Q: The target is an N-acetyltransferase from Actinomycetes: MLRALRGTPAERESPLHVWACGPGGELAGGLVGHTWTAWLHVAHLWVDARHRGAGLGSRLLAEAERVARDERGCTRVRLETWDFQAPGFYRRHGYEVVCVIEDYPPGITEYTLTKRLTHEPG

The starting minibinder is: SYERLEEILEILADAMREADDEEKEELISIFINALDEIYELYEDADIEIDEDEIEFVVPESYEEIREFFEEGARRLLRALGRMEEEFRDGDAR

A model of the two together, with the target as the first chain:
Amino acid sequence: MLRALRGTPAERESPLHVWACGPGGELAGGLVGHTWTAWLHVAHLWVDARHRGAGLGSRLLAEAERVARDERGCTRVRLETWDFQAPGFYRRHGYEVVCVIEDYPPGITEYTLTKRLTHEPG
Amino acid sequence: SYERLEEILEILADAMREADDEEKEELISIFINALDEIYELYEDADIEIDEDEIEFVVPESYEEIREFFEEGARRLLRALGRMEEEFRDGDAR
Repeated sequence: MLRALRGTPAERESPLHVWACGPGGELAGGLVGHTWTAWLHVAHLWVDARHRGAGLGSRLLAEAERVARDERGCTRVRLETWDFQAPGFYRRHGYEVVCVIEDYPPGITEYTLTKRLTHEPG
Repeated sequence: SYERLEEILEILADAMREADDEEKEELISIFINALDEIYELYEDADIEIDEDEIEFVVPESYEEIREFFEEGARRLLRALGRMEEEFRDGDAR
């Protein structure tokens, strides 16, 4: 069923990556995801430890959401994270928890979060 | 060692050239996780970036993604003290 939905006309997955680069091309962080239908799925968000706590993760997420919304027409975002990965970060960016799986693995809770994208005036 | 790291990065770059779209995303995720671990292991590497100078790159195709990773791997090796060896040979320069 899911493969048939992905195979419908004009509804192929397209990669969406955002890379934070220094002037020499050095990587400070990145977001890996794809868009399918009206959804962005964020698969990986990484920030170099030396840049954590400075808002780079927020900037990467915002740029991915902007591209998905403004250039690809996406209306929603989803991702999965664990309690050791900072689900609070996503909540501060307007994501809502829609599924909680406790002890997956034991002692760790997995969260599924989603966000509705809205057009920004500027 | 730096030689082992260079071999691993070259293997990943080569795999990217032959991978299909799903394999490319998986390889990219593996590469990102490896970069994060590598940077932590080599804290004394001169890899500092002024946050005011950070620019965002949004590749538009898998070919652009592959080129970005190959260039990133070379810059990481340069930062880890491999610049002169890379400039002289790909281990034979």

A: All structures and binding effects here are computed estimates, untested by experiment.

Q: With binder isoleucine 47 to tryptophan, glutamate 51 to phenylalanine and valine 57 to leucine, is the variant predicted to bind more tightly than the starting design?

A: No, less tightly. In the parent, Ile47 and Glu51 hydrogen-bond to target Arg50 and His51, and Val57 pairs its backbone with target Trp19. The variant has no reliable pose, so the cause is unclear.

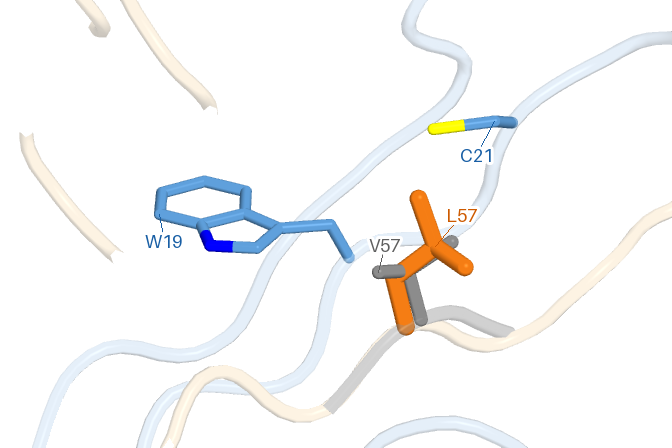
Valine 57 to leucine near target Trp19 and Cys21, with the old side chain gray, the new one orange and the target blue. Each close-up shows one of several predicted models, with close polar atoms joined by dashes; some don't hold up in repeat predictions, and the text doesn't count them.

Q: Is predicted binding preserved, improved or reduced after tyrosine 39 to phenylalanine and glutamate 40 to proline?

A: Preserved. In the binder's second helix, position 39 keeps touching target Asp48 but leaves Trp46, while position 40 was marginal already. Binder Asp36 loses its partners, perhaps offset by binder Tyr42 reaching target Glu26.

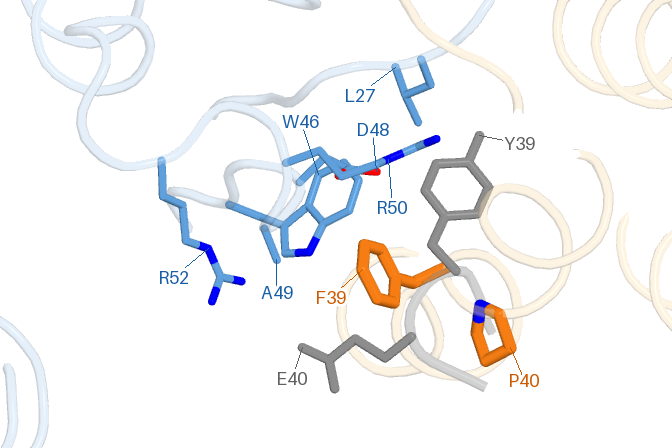
Tyrosine 39 to phenylalanine and glutamate 40 to proline near target Trp46, Asp48 and Arg52.

Q: Would you keep or drop isoleucine 47 to aspartate with glutamate 53 to leucine?

A: Either way; predicted binding hardly shifts, and the parent stays. Loop position 47 lets go of target Arg50, which binder Tyr39 picks up, and Leu53 rests on target Pro23 as glutamate did.

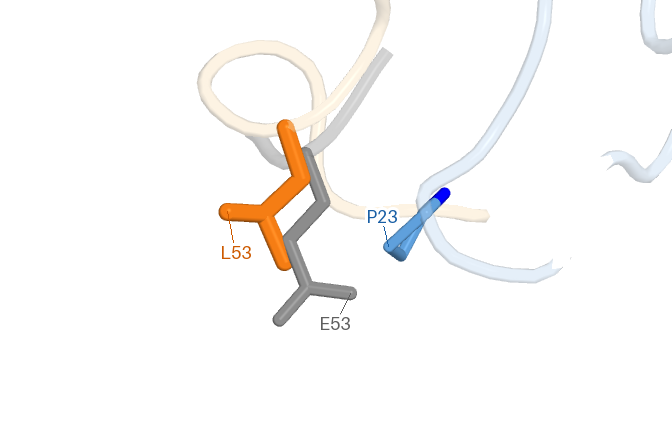
Glutamate 53 to leucine beside target Pro23.

Q: What do isoleucine 32 to glutamine and glutamate 51 to histidine do to the modeled complex?

A: They weaken it, leaving no dependable pose. Binder Ile32 sits against target Trp19, Val32, His44 and Trp46, a largely nonpolar patch that may suit glutamine poorly. Replacing Glu51, the partner of target His51, could also contribute.

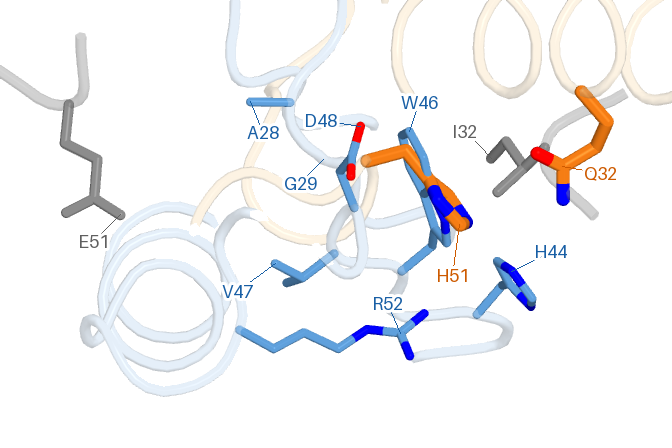
Isoleucine 32 to glutamine and glutamate 51 to histidine, overlaid on the parent's pose near target His44, Trp46 and Asp48.

Q: Does asparagine 33 to serine, glutamate 40 to leucine and isoleucine 65 to tyrosine give tighter predicted binding?

A: No, looser, with an uncertain pose. Of these binder residues, only Ile65, in the third helix, has firm contacts, with target Pro15 and His17. Tyrosine may be too bulky there, though it isn't tried alone.

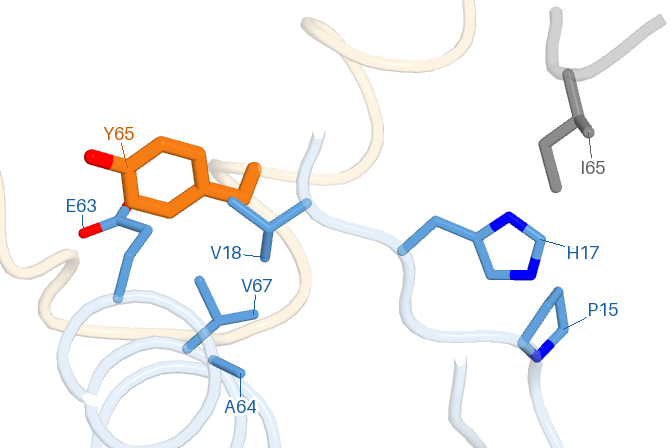
Isoleucine 65 to tyrosine, overlaid on the parent's pose near target Pro15 and His17.

Q: How does predicted binding fare after isoleucine 54 to phenylalanine, glutamate 55 to valine and isoleucine 65 to phenylalanine?

A: It is reduced, and no convincing pose emerges. The parent's Ile54 nestles against target Ala20 and Leu56, and its Glu55 pairs backbones with target Cys21. Aromatic rings at 54 or 65 might crowd the interface.

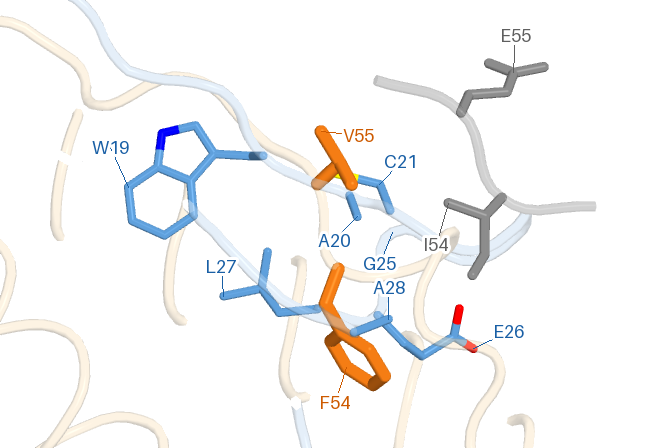
Isoleucine 54 to phenylalanine and glutamate 55 to valine, overlaid on the parent's pose near target Ala20 and Cys21.

Q: Keep or drop phenylalanine 56 to leucine with proline 59 to threonine?

A: Keep it as the new parent; predicted binding improves. Both lie in the binder's strand. Leu56 retains target Val18, Ala20, Arg59 and Glu63, though it touches less than phenylalanine did. Proline, which only leaned on target His17 and Trp19, has no backbone NH to donate. Thr59 pairs backbones with that His17 and hydrogen-bonds to that Trp19, plausibly extending the shared sheet. Binder Glu60 also gains a salt bridge to target Arg72. The credit can't be divided between the substitutions.

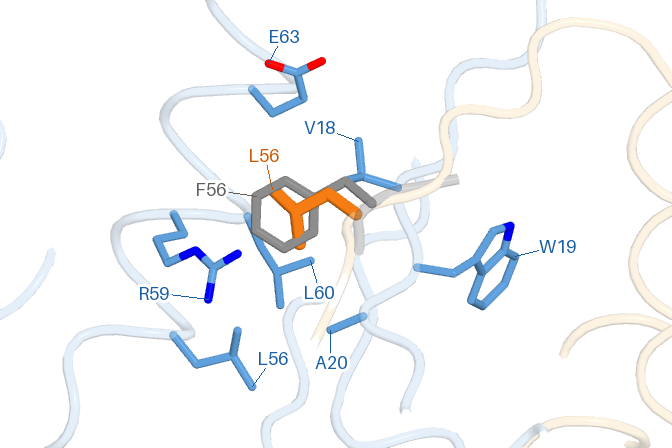
Phenylalanine 56 to leucine among target Val18, Ala20, Arg59 and Glu63.

Q: What does glycine 90 to serine do to the complex's predicted strength?

A: It strengthens it, and this becomes the parent. Neither residue holds any contact with the target, so the interface offers no explanation. Serine may steady the end of the binder's third helix, since glycine favors fraying.

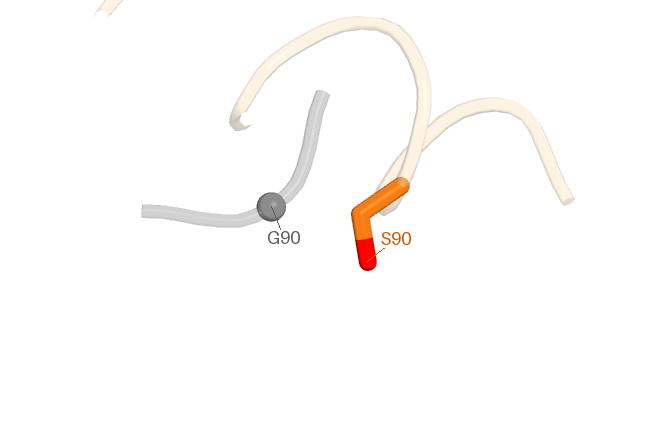
Glycine 90 to serine, with the old binder overlaid on the new pose and no target residue nearby.

Q: Is tighter binding expected from isoleucine 32 to phenylalanine, isoleucine 54 to proline and glycine 72 to lysine?

A: Yes, much tighter, making this the parent. Binder Ile32 had lost its steady contacts, whereas Phe32 lies against target Trp19, Gly30, Val32 and Trp46, a surface suited to an aromatic ring. Pro54 keeps target Ala20, Leu56 and Arg59 and adds Ala28 and His51. Where glycine only grazed the target, Lys72 hydrogen-bonds to the backbone of target Gly25 and rests on Leu27. The pose also shifts, bringing binder Glu25 to target His34, so no single substitution can claim the gain.

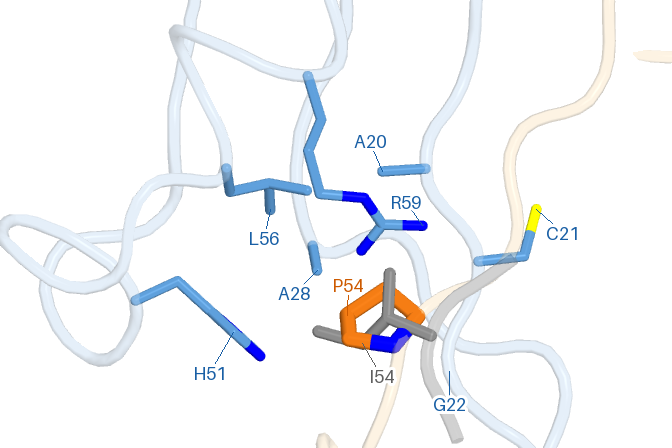
Isoleucine 54 to proline among target Ala20, Ala28, His51 and Leu56.

Q: Does leucine 76 to glutamine preserve, improve or reduce predicted binding?

A: It reduces it sharply. Leu76, in the third helix, only brushes target Glu26. Glutamine gains a hydrogen bond to the backbone of target Leu27, but binder Tyr39 loses its own bond there and binder Leu35 loses contact with that residue. The new bond seems to displace better interactions, and a polar group may also disturb the binder's core.

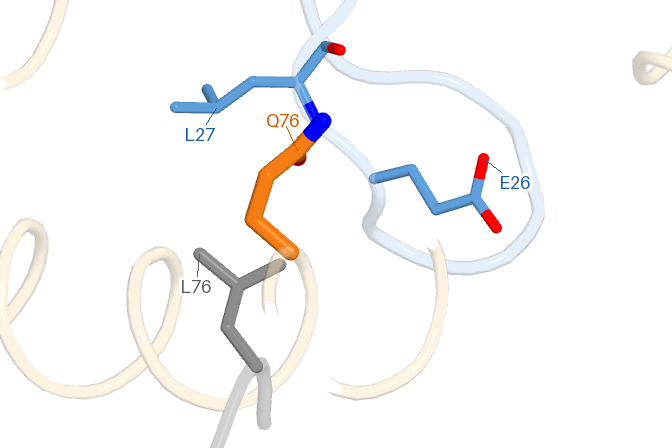
Leucine 76 to glutamine near target Glu26 and Leu27.

Q: Would you keep glutamate 60 to arginine with serine 61 to threonine?

A: Drop it; predicted binding suffers badly. Loop residue Glu60 touches target Leu16 and forms a salt bridge with Arg72. Arginine bridges to target Glu71 instead, but leaves Leu16 and approaches the like-charged Arg66, possibly a poor trade. Position 61 stays marginal to target Pro15.

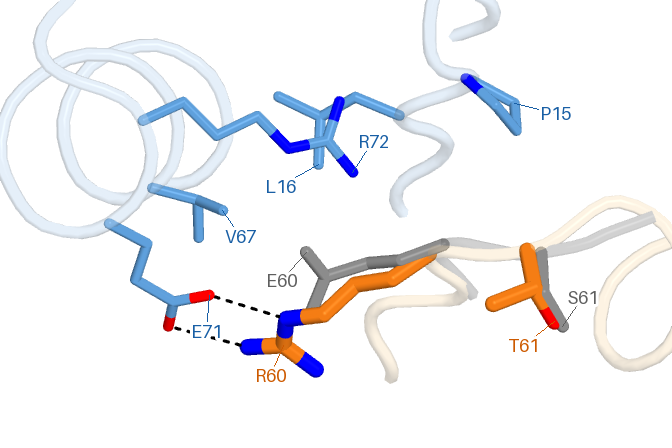
Glutamate 60 to arginine and serine 61 to threonine near target Leu16, Glu71 and Arg72.

Q: What does alanine 79 to leucine do to the modeled complex?

A: It weakens it. This third-helix position has no lasting target contact before or after. Yet binder Ile49 leaves target Glu26, and binder Glu51 loses its salt bridge to target Arg50, suggesting that the extra bulk nudges their loop.

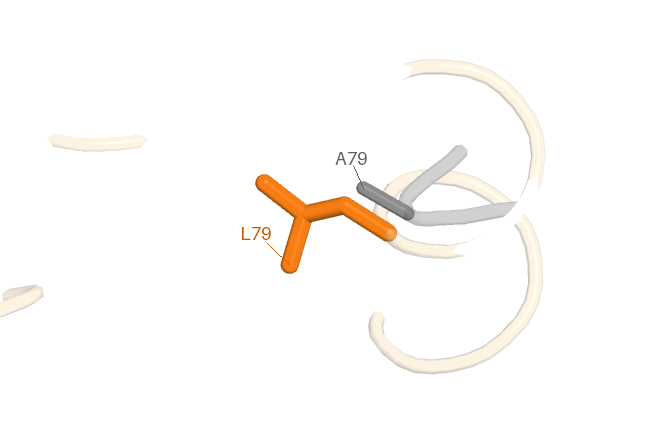
Alanine 79 to leucine, with no target residue nearby.

Q: With aspartate 52 to glycine, glutamate 55 to lysine and arginine 74 to glutamate, is predicted binding tighter than the parent's?

A: No, far looser. Their own contacts reveal little: position 52 still skims target Pro23, 55 still pairs with target Cys21, and 74 stays clear. Elsewhere, binder Ile28 slips off target Trp19 and Val32.

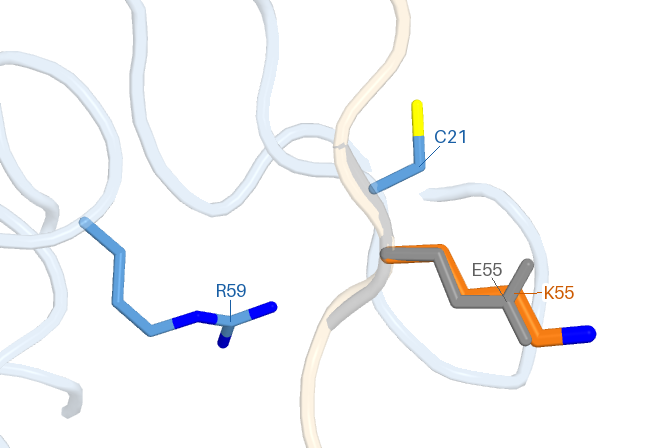
Glutamate 55 to lysine near target Cys21 and Arg59.

Q: Is predicted binding preserved, improved or reduced by glutamate 55 to lysine with glutamate 60 to arginine?

A: Greatly reduced. Lys55 keeps the backbone pairing, and Arg60 again swaps its salt bridge from target Arg72 to Glu71. Each substitution has now appeared in different weakened variants, hinting that positive charge is unwelcome here, though neither is isolated.

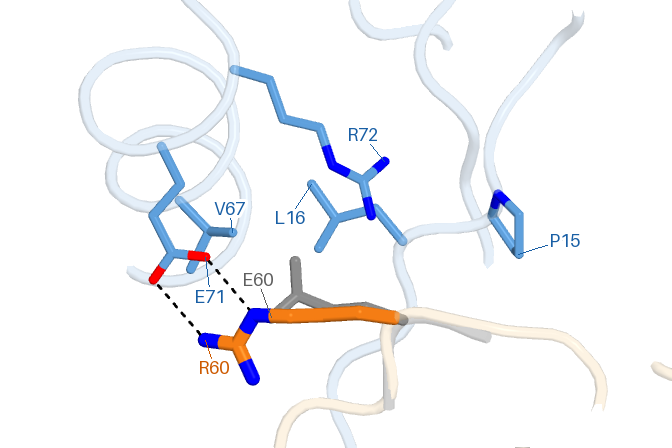
Glutamate 60 to arginine near target Leu16, Glu71 and Arg72.

Q: Keep or drop isoleucine 49 to leucine?

A: Drop it; predicted binding falls steeply. This loop residue keeps target Glu26 and Arg50 and even adds His51. However, binder Glu51 loses its salt bridge to target Arg50, and binder Phe31 leaves target Leu27. The side chains are the same size, so isoleucine's branching probably helps position the loop.

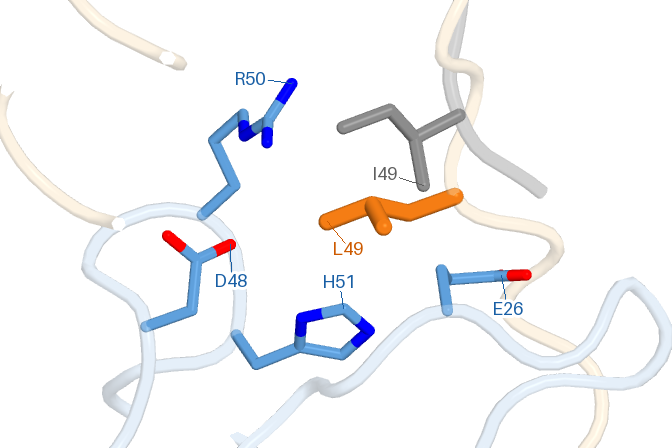
Isoleucine 49 to leucine near target Glu26, Arg50 and His51.

Q: What do serine 29 to proline, aspartate 52 to leucine and leucine 56 to valine do to predicted strength?

A: They weaken it severely, and the pose becomes unreliable. Proline could kink the helix where binder Ser29 meets target His44, and valine may be too short to span from target Val18 to Leu60 as leucine does. Binder Asp52 was peripheral.

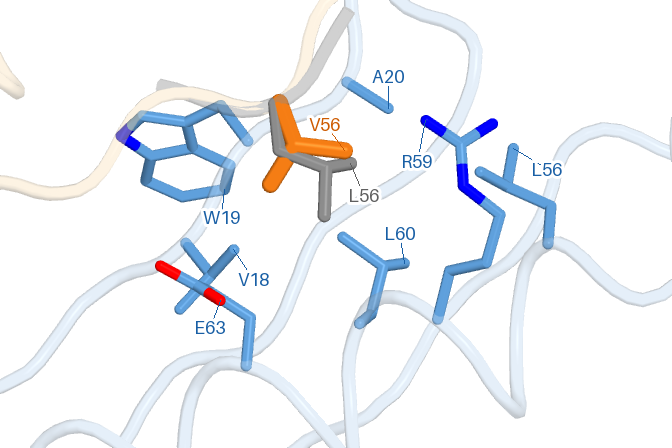
Leucine 56 to valine near target Val18, Ala20 and Leu60.

Q: Should aspartate 50 to glutamate, glutamate 55 to aspartate and leucine 56 to arginine tighten predicted binding?

A: No, it is much looser. Binder Arg56 abandons leucine's site by target Val18, Ala20 and Leu60 and pairs with Cys21 as the pose shifts. That site probably disfavors a charged side chain. Binder Glu50 leaves target Pro23, which binder Asp55 now touches.

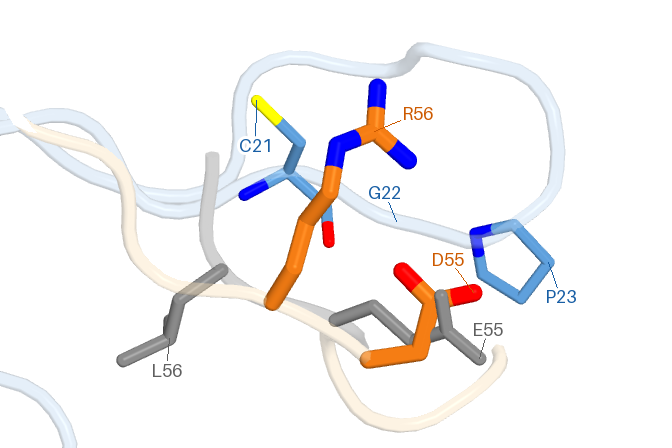
Leucine 56 to arginine and glutamate 55 to aspartate near target Cys21, Gly22 and Pro23, with the old binder overlaid on the new pose.

Q: How does predicted binding fare after aspartate 21 to proline, serine 29 to valine and aspartate 50 to proline?

A: It is heavily reduced, with no trustworthy pose. Removing binder Asp21 could ease repulsion from target Glu13, but prolines may distort its helix or the loop touching target Pro23. Valine also replaces the serine against target His44, so the cause is unresolved.

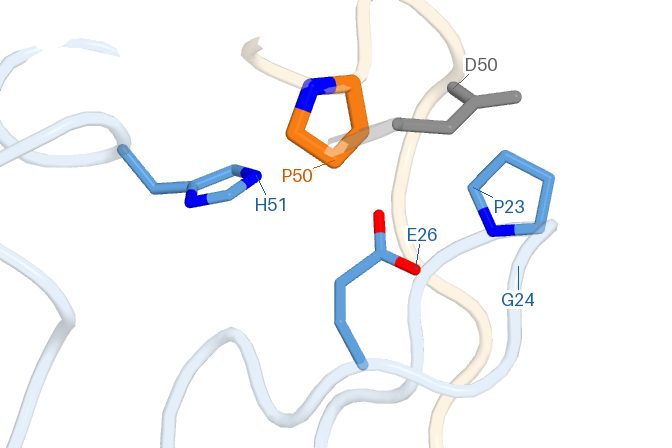
Aspartate 50 to proline near target Pro23 and Glu26.

Q: Would you keep isoleucine 28 to phenylalanine, aspartate 36 to glutamine and tyrosine 39 to leucine?

A: Drop it; predicted binding suffers greatly. All lie in the second helix. Phe28 leaves target Trp19 for His17 and Ala43, and Gln36 hydrogen-bonds to target His44 instead of Trp46. Leu39, lacking a hydroxyl, loses tyrosine's bond to the backbone of target Leu27. Together they seem to unsettle the helix's fit.

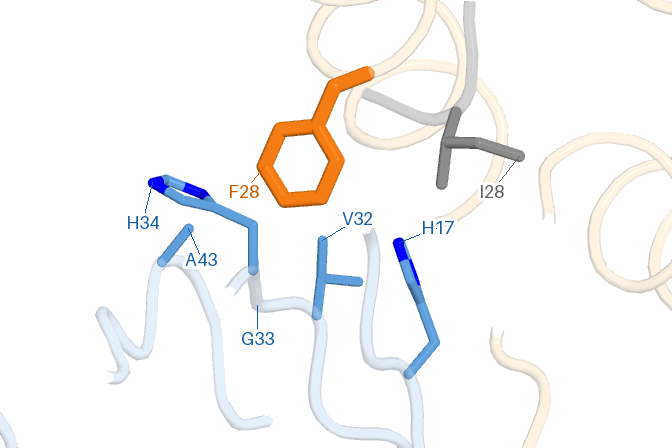
Isoleucine 28 to phenylalanine near target His17, Val32 and Ala43, with the old binder overlaid on the new pose.

Q: Which design comes out best?

A: The one carrying Phe32, Pro54, Leu56, Thr59, Lys72 and Ser90, predicted to bind far better than the start: SYERLEEILEILADAMREADDEEKEELISIFFNALDEIYELYEDADIEIDEDEPELVVTESYEEIREFFEEKARRLLRALGRMEEEFRDSDAR

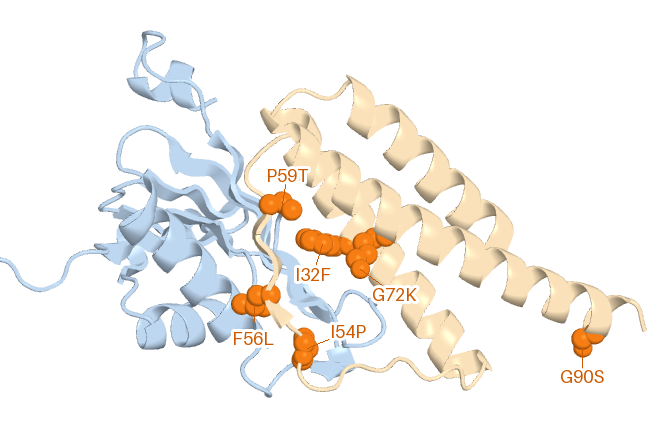
The final complex, with the target pale blue, the binder pale orange and the side chains changed from the start as orange spheres.

Q: What does this target want from a binder?

A: The predictions favor a strand, binder residues 55 to 59, paired with target His17, Trp19 and Cys21. It works best with compact Pro54 before it, nonpolar Leu56 facing target Val18 and Leu60, and a hydrogen-bonding threonine at 59.

Alongside, they favor a helix presenting binder Ile28 and aromatic Phe32 to the patch around target Trp19, with binder Asp36 bonding to target Trp46 and binder Tyr39 to the backbone of target Leu27. Binder Ile49, Glu51, Glu60 and Lys72 secure the edges.

The single substitutions argue against glutamine at binder position 76 and leucine at 49 or 79. Less certainly, since they came in combinations, the predictions disfavor positive charge at 55, 56 or 60, aromatic rings at 65, and prolines at 21, 29 or 50. An added contact does not ensure a predicted gain when existing ones are displaced.